# Mutating a nanobody against a Caldisphaera transcriptional regulator

The target is a putative transcriptional regulator from Caldisphaera: MSQDKCELTQNLWEKLAKKWTLAVVYNLGKSNGSGFNELKNNIGNISPSSLVERLTELESMGIIKREVIPNKPPRVLYKLTKKGEELYNILDQLVSWYLKNSEVIIGNKEIA

The starting nanobody, numbered sequentially along the chain, is: EVQLVESGGGLVQAGGSLRLSCVASGIKFFIGENAWYRQPPGNERDWVATIILGEAFYADSVKGRFTVSRDNAKNTLYLQMNSLEPEDTATYYCWDEVYDIWGQGTLVTVSS

The two are predicted to dock like this:
């Protein structure tokens, strides 16, 4: 790996590994978009300010977008972009891998 | 502390105008949606106007008479109410989606 690619890879990990970032992407992928409070509740234990920061960062990276549904009252939905959907697909595979390994760890029972 | 404080209510003759203000502390208005609601005496709270993504939306009963706006430098949401009618009599509340909080309300009374 070239020095430039190594630095870019490290920057990528630092951005994506921030607490809540991947949870936001994953939950938006599973819900096909959601409102702010719905997303906050689905993630759980995230403060409003933290969620705002993560959404702002993800929007600036082109991973999510905001969409206005012109109801009365109107609604804002946060959705993944095509770039965000690609990331979600990768995350879904990672979650599947983790669950497979968690089942192995949890499945053993103690025998007296 | 996160707080919304409405002001500008009062008694006005039918056909008159008022401008309501809602000052936020501890949050920034332009991150999510912000709205005005009103509660007529003895009735449920009704949606009046919403501002999101720089665009304003209105209930049919106030469209063309009311204007919602936001001043980011003052962190203040406004409701300009023109051509007021006795049916506009209500306590007006400011709402922020991100924190799901309401102000204390400001009373508007429109006399015939």
């Amino acid at each position: 790996m070239s020095q430039d690619k190594c630095e870019l890879t490290q920057n990528l990990w630092e951005k994506l590994a921030k607490k809540w970032t991947l949870a936001v992407v994953y939950n938006l992928g599973k819900s096909n978009g959601s409102g702010f409070n719905e997303l906050k509740n689905n993630i759980g234990n995230i403060s409003p300010s933290s969620l705002v920061e993560r959404l702002t960062e993800l929007e600036s990276m082109g991973i999510i977008k905001r969409e206005v549904i012109p109801n009365k009252p109107p609604r804002v939905l946060y959705k993944l972009t095509k770039k965000g959907e690609e990331l979600y697909n990768i995350l879904d595979q990672l979650v599947s891998w983790y669950l497979k390994n968690s089942e192995v760890i949890i499945g053993n029972k103690e025998i007296a | 502390e996160v707080q919304l404080v409405e002001s500008g209510g009062g008694l006005v003759q039918a056909g008159g105008s008022l401008r309501l203000s809602c000052v936020a502390s501890g949050i920034k208005f332009f991150i999510g949606e912000n709205a005005w609601y009103r509660q007529p005496p003895g009735n449920e709270r009704d949606w009046v106007a919403t501002i999101i993504l720089g665009e304003a939306f209105y209930a049919d009963s106030v469209k063309g008479r009311f204007t919602v706006s936001r001043d980011n430098a003052k962190n203040t949401l406004y409701l300009q109410m023109n051509s007021l009618e006795p049916e506009d009599t209500a306590t007006y509340y400011c709402w922020d989606e991100v924190y799901d909080i309401w102000g204390q309300g400001t009373l508007v009374t429109v006399s015939s």

Every structure and effect described here comes from computational prediction, not from measurement.

1. Q: Should Glu33→Asp/Glu97→Asp/Tyr99→Val be considered a gain-of-binding mutant? A: No, it is predicted to lose binding. In the parent sequence, Glu33 in CDR1 grazes target Pro74, Arg75 and Val76, while Glu97 and Tyr99 in CDR3 rest on target Phe36 and Pro48. The mutant cannot be placed reliably. All three side chains shrink and may fall short of the target, so the original sequence stays.

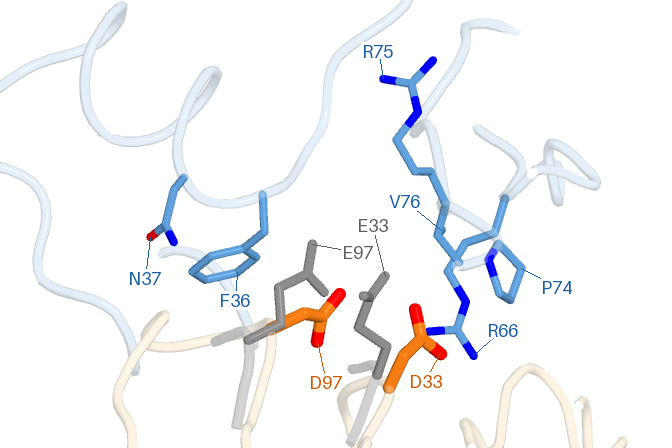
Glu97→Asp and Glu33→Asp near target Phe36, Asn37 and Val76, with old side chains gray, new ones orange and target residues blue. The close-ups each come from a single predicted structure, whose polar contacts are dashed; some don't hold up in repeat predictions, and the text doesn't count them.

2. Q: I'm worried Ile52→Leu/Phe57→Leu might wreck binding. Should I be? A: Yes, predicted binding is far worse. These CDR2 residues cover a hydrophobic patch: both touch target Val68 and Pro74, and Ile52 also reaches Val76. No dependable complex emerges with the leucines, which suggests that shape matters here as well as greasiness.

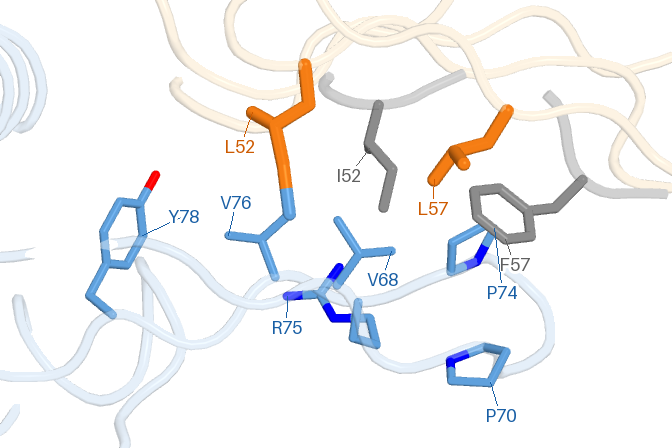
Ile52→Leu and Phe57→Leu beside target Val68, Pro74 and Val76.

3. Q: Does Asp100→Thr affect how the nanobody binds? A: It doesn't appear to in the prediction. Asp100 in CDR3 has no consistent partner, and threonine only brushes target Asn37. The charge seems dispensable, but the parent sequence is unchanged.

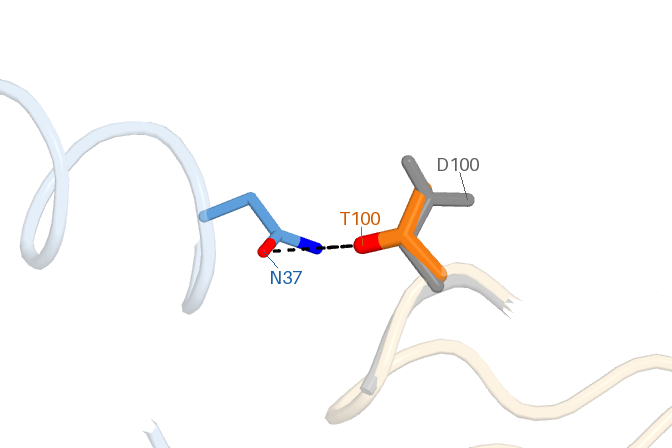
Asp100→Thr near target Asn37.

4. Q: Does Leu53→Asp improve recognition of the target? A: Yes, predicted recognition improves. Leu53 in CDR2 leans against target Arg66 but cannot complement its positive charge. Aspartate forms a salt bridge with it, the likely source of the gain. This mutant becomes the parent sequence.

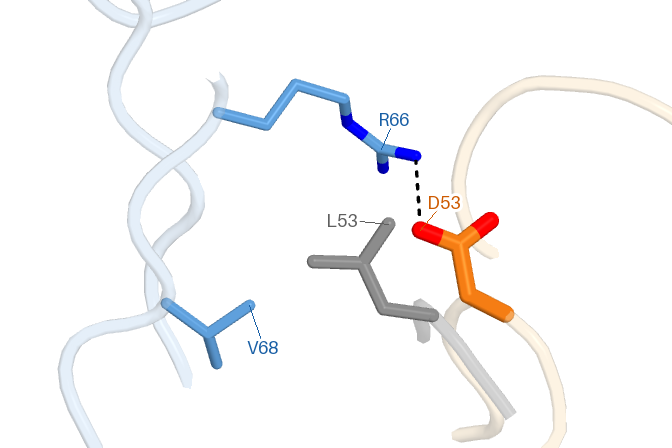
Leu53→Asp beside target Arg66 and Val68.

5. Q: Is Asp53→Ser a gain-of-binding mutation? A: No, modelled binding drops. Serine still hydrogen-bonds to target Arg66, but the salt bridge is gone. A neutral polar partner seems a poor substitute for a negative charge, and Asp53 stays.

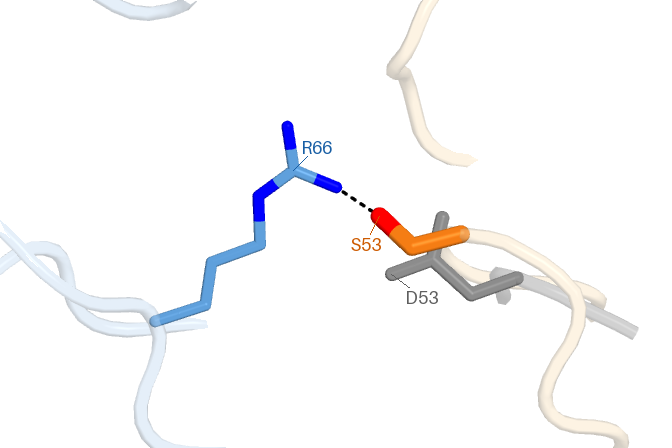
Asp53→Ser facing target Arg66.

6. Q: Should I worry that Ile31→Val/Val98→Ile will wreck binding? A: No, it is expected to enhance it. Nanobody residue 31 still meets target Val52, and residue 98 still sits against target Phe36, Pro48 and Val52. The unchanged contacts don't explain the gain, though trimming one side chain and enlarging the other may refine the fit against this helical surface. Both mutations carry forward.

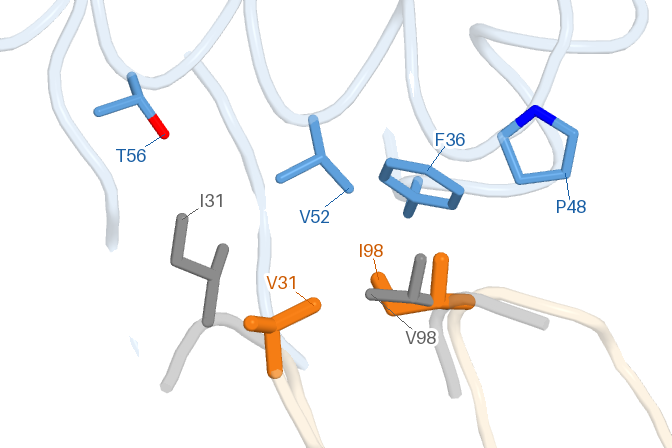
Val98→Ile and Ile31→Val around target Phe36, Pro48 and Val52.

7. Q: Tell me whether Thr50→Glu/Asp53→Glu/Tyr99→Arg affects binding. A: It seems to: predicted binding weakens sharply. In the parent sequence, Thr50 in CDR2 and Tyr99 lie against target Pro74 and Pro48, and Asp53 pairs with target Arg66. The mutant has no trustworthy placement. Putting charges against prolines could be costly, as could lengthening the acid at 53, but these effects can't be separated.

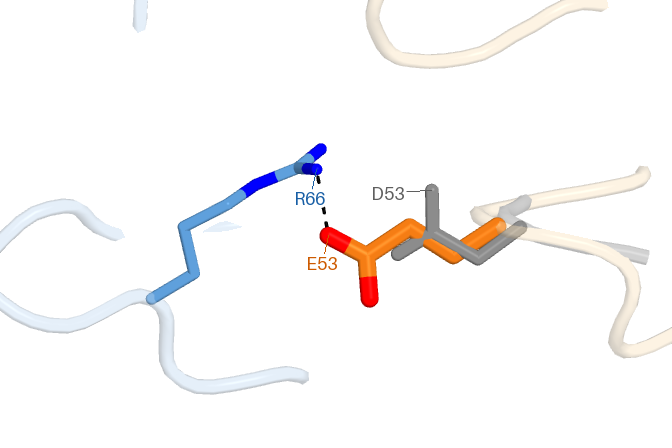
Asp53→Glu next to target Arg66.

8. Q: Does Ile52→Trp/Glu97→Thr confer improved recognition? A: No, computed recognition is much worse. Ile52 normally nestles among target Val68, Pro74 and Val76, while Glu97 touches target Phe36 and makes a backbone hydrogen bond to target Asn37. The mutant's position is too uncertain to read contacts from. Tryptophan may be too bulky for the patch, and threonine may cost contact too.

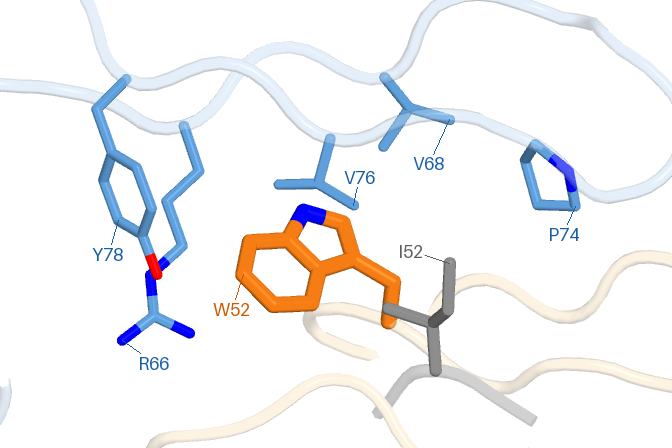
Ile52→Trp among target Val68, Pro74 and Val76.

9. Q: Should Ile52→Leu/Asp53→Trp count as a gain-of-binding mutant? A: No, it shows a large predicted loss. Leu52 keeps target Val76 but lets go of Val68 and Pro74. Trp53 lies against target Arg66 and Tyr78 with no salt bridge, and nanobody Val31 leaves target Val52. The new aromatic contact apparently cannot repay these losses.

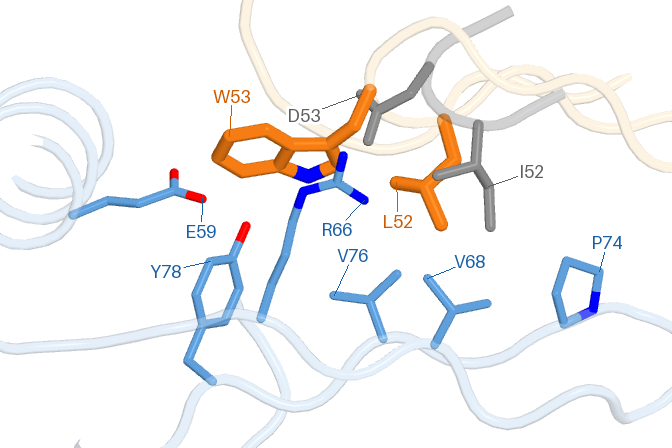
Ile52→Leu and Asp53→Trp near target Arg66, Val68, Val76 and Tyr78.

10. Q: Might Thr50→Ser/Asp53→Tyr wreck binding, and should I worry? A: Yes, binding is predicted to worsen. Serine preserves the contact with target Pro74, whereas tyrosine only skims target Arg66. The missing salt bridge is the likelier cause, consistent with mutant 5.

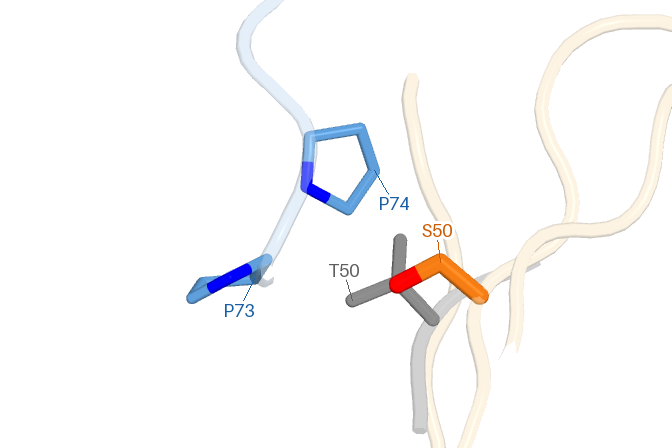
Thr50→Ser beside target Pro73 and Pro74.

11. Q: Does Asp100→Gly affect binding? A: It seems to: modelled binding weakens. A faint touch on target Asn37 disappears, and nearby Glu97 and Ile98 lose target Phe36 and Pro48, respectively. Since threonine was tolerated here, glycine's flexibility, which could loosen CDR3, is a better suspect than the lost charge.

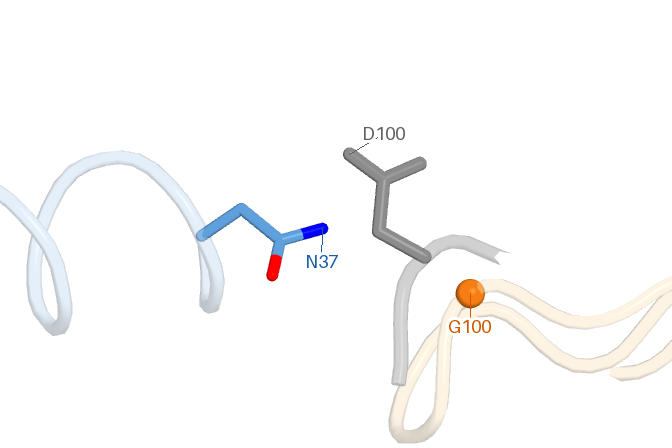
Asp100→Gly near target Asn37.

12. Q: Does Ile52→Val/Asp100→Asn improve recognition? A: No, predicted recognition is about the same. The nanobody's new Val52 holds target Val68 and Val76 but gives up Pro74, while Asn100 settles more firmly against target Asn37. The effects may cancel or both be small. Neither mutation is adopted here.

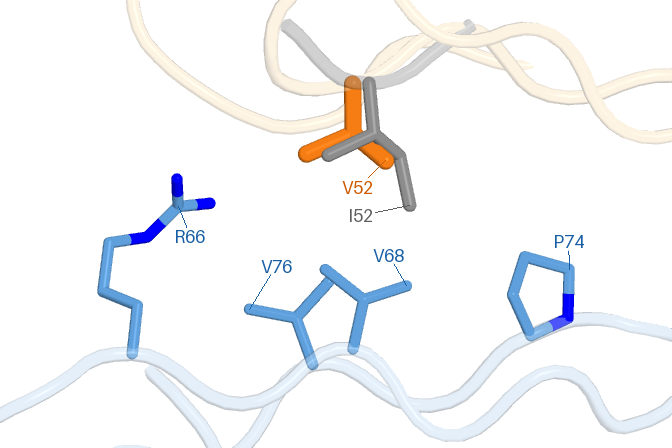
Nanobody Ile52→Val beside target Val68, Pro74 and Val76.

13. Q: Is Phe57→Tyr/Ile98→Leu a gain-of-binding mutant? A: No, it loses binding in the prediction. Tyr57 adds target Val68 to the parent's Pro74 contact. However, Leu98 keeps only target Phe36 and Val52, dropping Pro48, and nanobody Val31 slips off target Val52. Leucine's different branching may spoil the fit, though the tyrosine cannot be cleared.

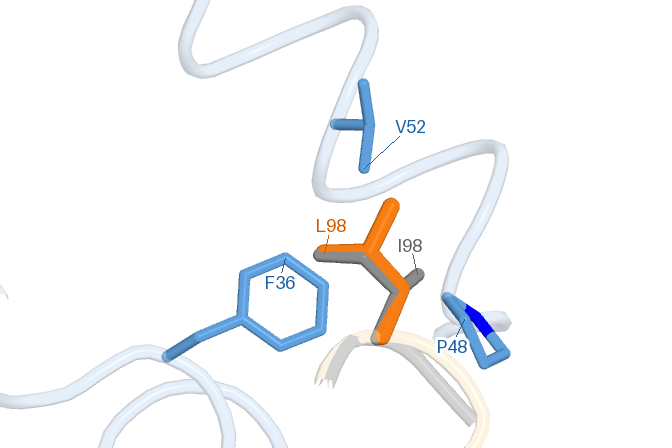
Ile98→Leu near target Phe36, Pro48 and Val52.

14. Q: I'm worried about Phe29→Leu/Glu33→Leu/Ile52→Val wrecking binding. Should I be? A: No, predicted binding improves. Where Glu33 only grazed the target, Leu33 presses against its Arg75 and Val76. Nanobody Val52 retains only target Val68, and residue 29 in CDR1 has no stable partner before or after. Glu97 and Ile98 also lose target Phe36 and Pro48, respectively. A nonpolar residue taking over the target's Val76 is a plausible benefit, but no mutant tests it alone. All three mutations join the parent sequence.

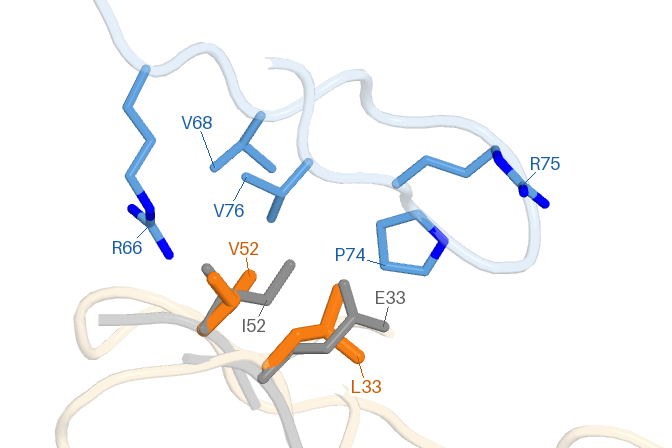
Ile52→Val and Glu33→Leu near target Val68, Arg75 and Val76.

15. Q: Tell me whether Ile98→Tyr/Tyr99→Ile affects binding. A: It seems to: computed binding falls steeply. Tyr98 keeps target Phe36 and Val52 and adds a hydrogen bond to target Tyr78, but Ile99 abandons target Pro48. Nanobody Val31 loses target Val52, and Glu97 loses its backbone bond to target Asn37. Moving the ring one position along may push neighboring residues out of place.

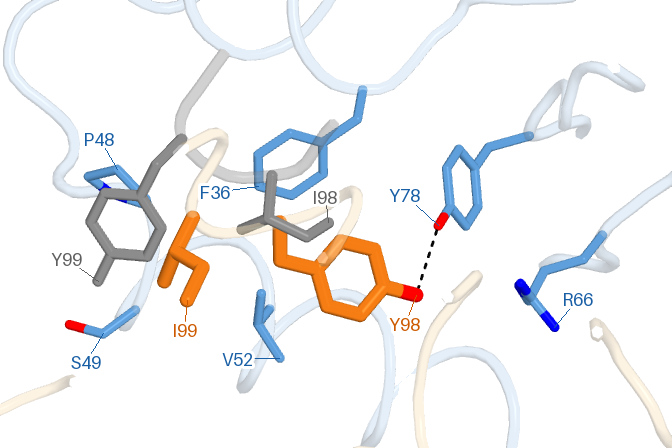
Ile98→Tyr and Tyr99→Ile near target Phe36, Pro48, Val52 and Tyr78.

16. Q: Does Phe30→Gly/Glu55→Val confer improved recognition? A: Yes, modelled recognition improves. Neither residue 30 in CDR1 nor residue 55 in CDR2 holds a lasting contact with the target, before or after, so contacts don't explain the result. An indirect effect on loop shape is possible. Both mutations carry forward.

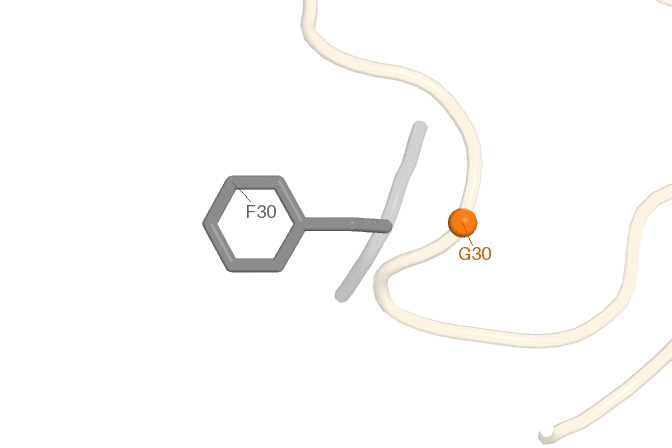
Phe30→Gly, with no target residue close enough to draw.

17. Q: Should Glu97→Tyr/Ile98→Phe be considered a gain-of-binding mutant? A: No, the predicted loss is large. Tyr97 trades the backbone bond with target Asn37 for a hydrogen bond to the backbone of target Phe36, and also lies against that residue. Phe98 keeps target Phe36 and Val52, and Tyr99 gains target Ser49. These contacts don't account for the drop, though a ring at 98 also accompanied the loss in mutant 15.

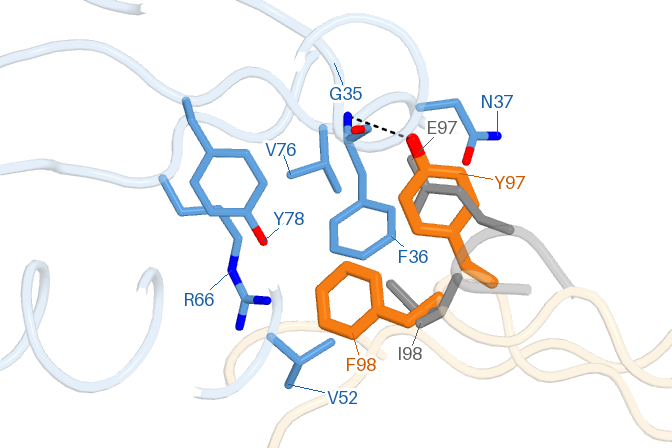
Ile98→Phe and Glu97→Tyr around target Phe36, Asn37 and Val52.

18. Q: Should I worry that Leu33→Val/Phe57→Leu/Tyr99→Arg might wreck binding? A: Yes, binding is expected to be far worse. Val33 still touches target Val76 and Arg99 still touches target Pro48. Leu57, however, keeps only Pro74 of the target Val68, Pro70 and Pro74 surface that phenylalanine covered. Losing that broad ring is a plausible cause, though the other mutations may contribute.

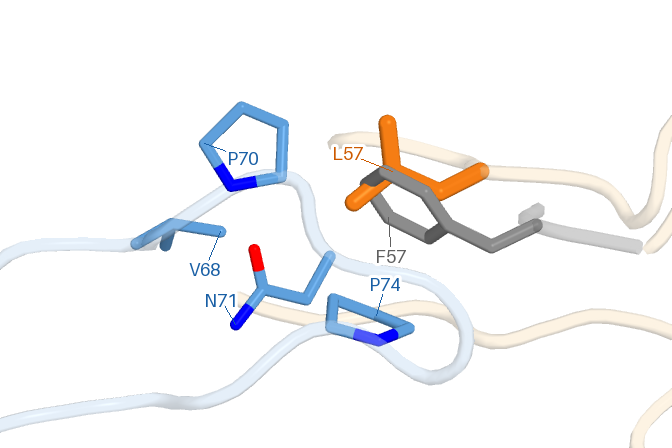
Phe57→Leu beside target Val68, Pro70 and Pro74.

The best design is mutant 16, which has a confidently modelled interface and is predicted to bind far better than the start. It carries Phe29→Leu/Phe30→Gly/Ile31→Val/Glu33→Leu/Ile52→Val/Leu53→Asp/Glu55→Val/Val98→Ile.

Its sequence is: EVQLVESGGGLVQAGGSLRLSCVASGIKLGVGLNAWYRQPPGNERDWVATIVDGVAFYADSVKGRFTVSRDNAKNTLYLQMNSLEPEDTATYYCWDEIYDIWGQGTLVTVSS

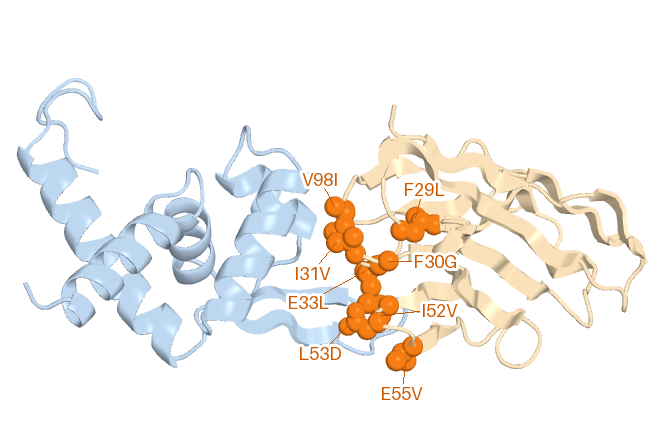
The final complex, with the target pale blue, the nanobody pale orange and the mutated side chains as orange spheres.

What does this target want from a binder? The predictions favor closely fitted nonpolar side chains supported by salt bridges. The clearest preference is for aspartate at nanobody position 53, opposite target Arg66. Framework Asp60 pairs with target Lys72, and framework Trp47 covers target Lys72, Pro73 and Pro74, although neither was varied.

Along the target's strands and proline-rich loop, the favored nanobody residues are Leu33 against Val76, Thr50 against Pro74, a compact branched valine or isoleucine at 52 against Val68, and the Phe57 ring across Val68, Pro70 and Pro74. On the target's helices, the predictions favor nanobody Val31 against Val52, Ile98 against Phe36 and Val52, and Tyr99 against Pro48. Nanobody Glu97 and Asp100 meet target Asn37, the former through a backbone hydrogen bond.

Single mutations argue against a neutral residue at nanobody position 53 and against glycine at 100. With less certainty, because they came in combinations, the predictions also disfavor leucine or tryptophan at 52, leucine at 57, aromatic rings at 98, and replacing Glu97 or Tyr99.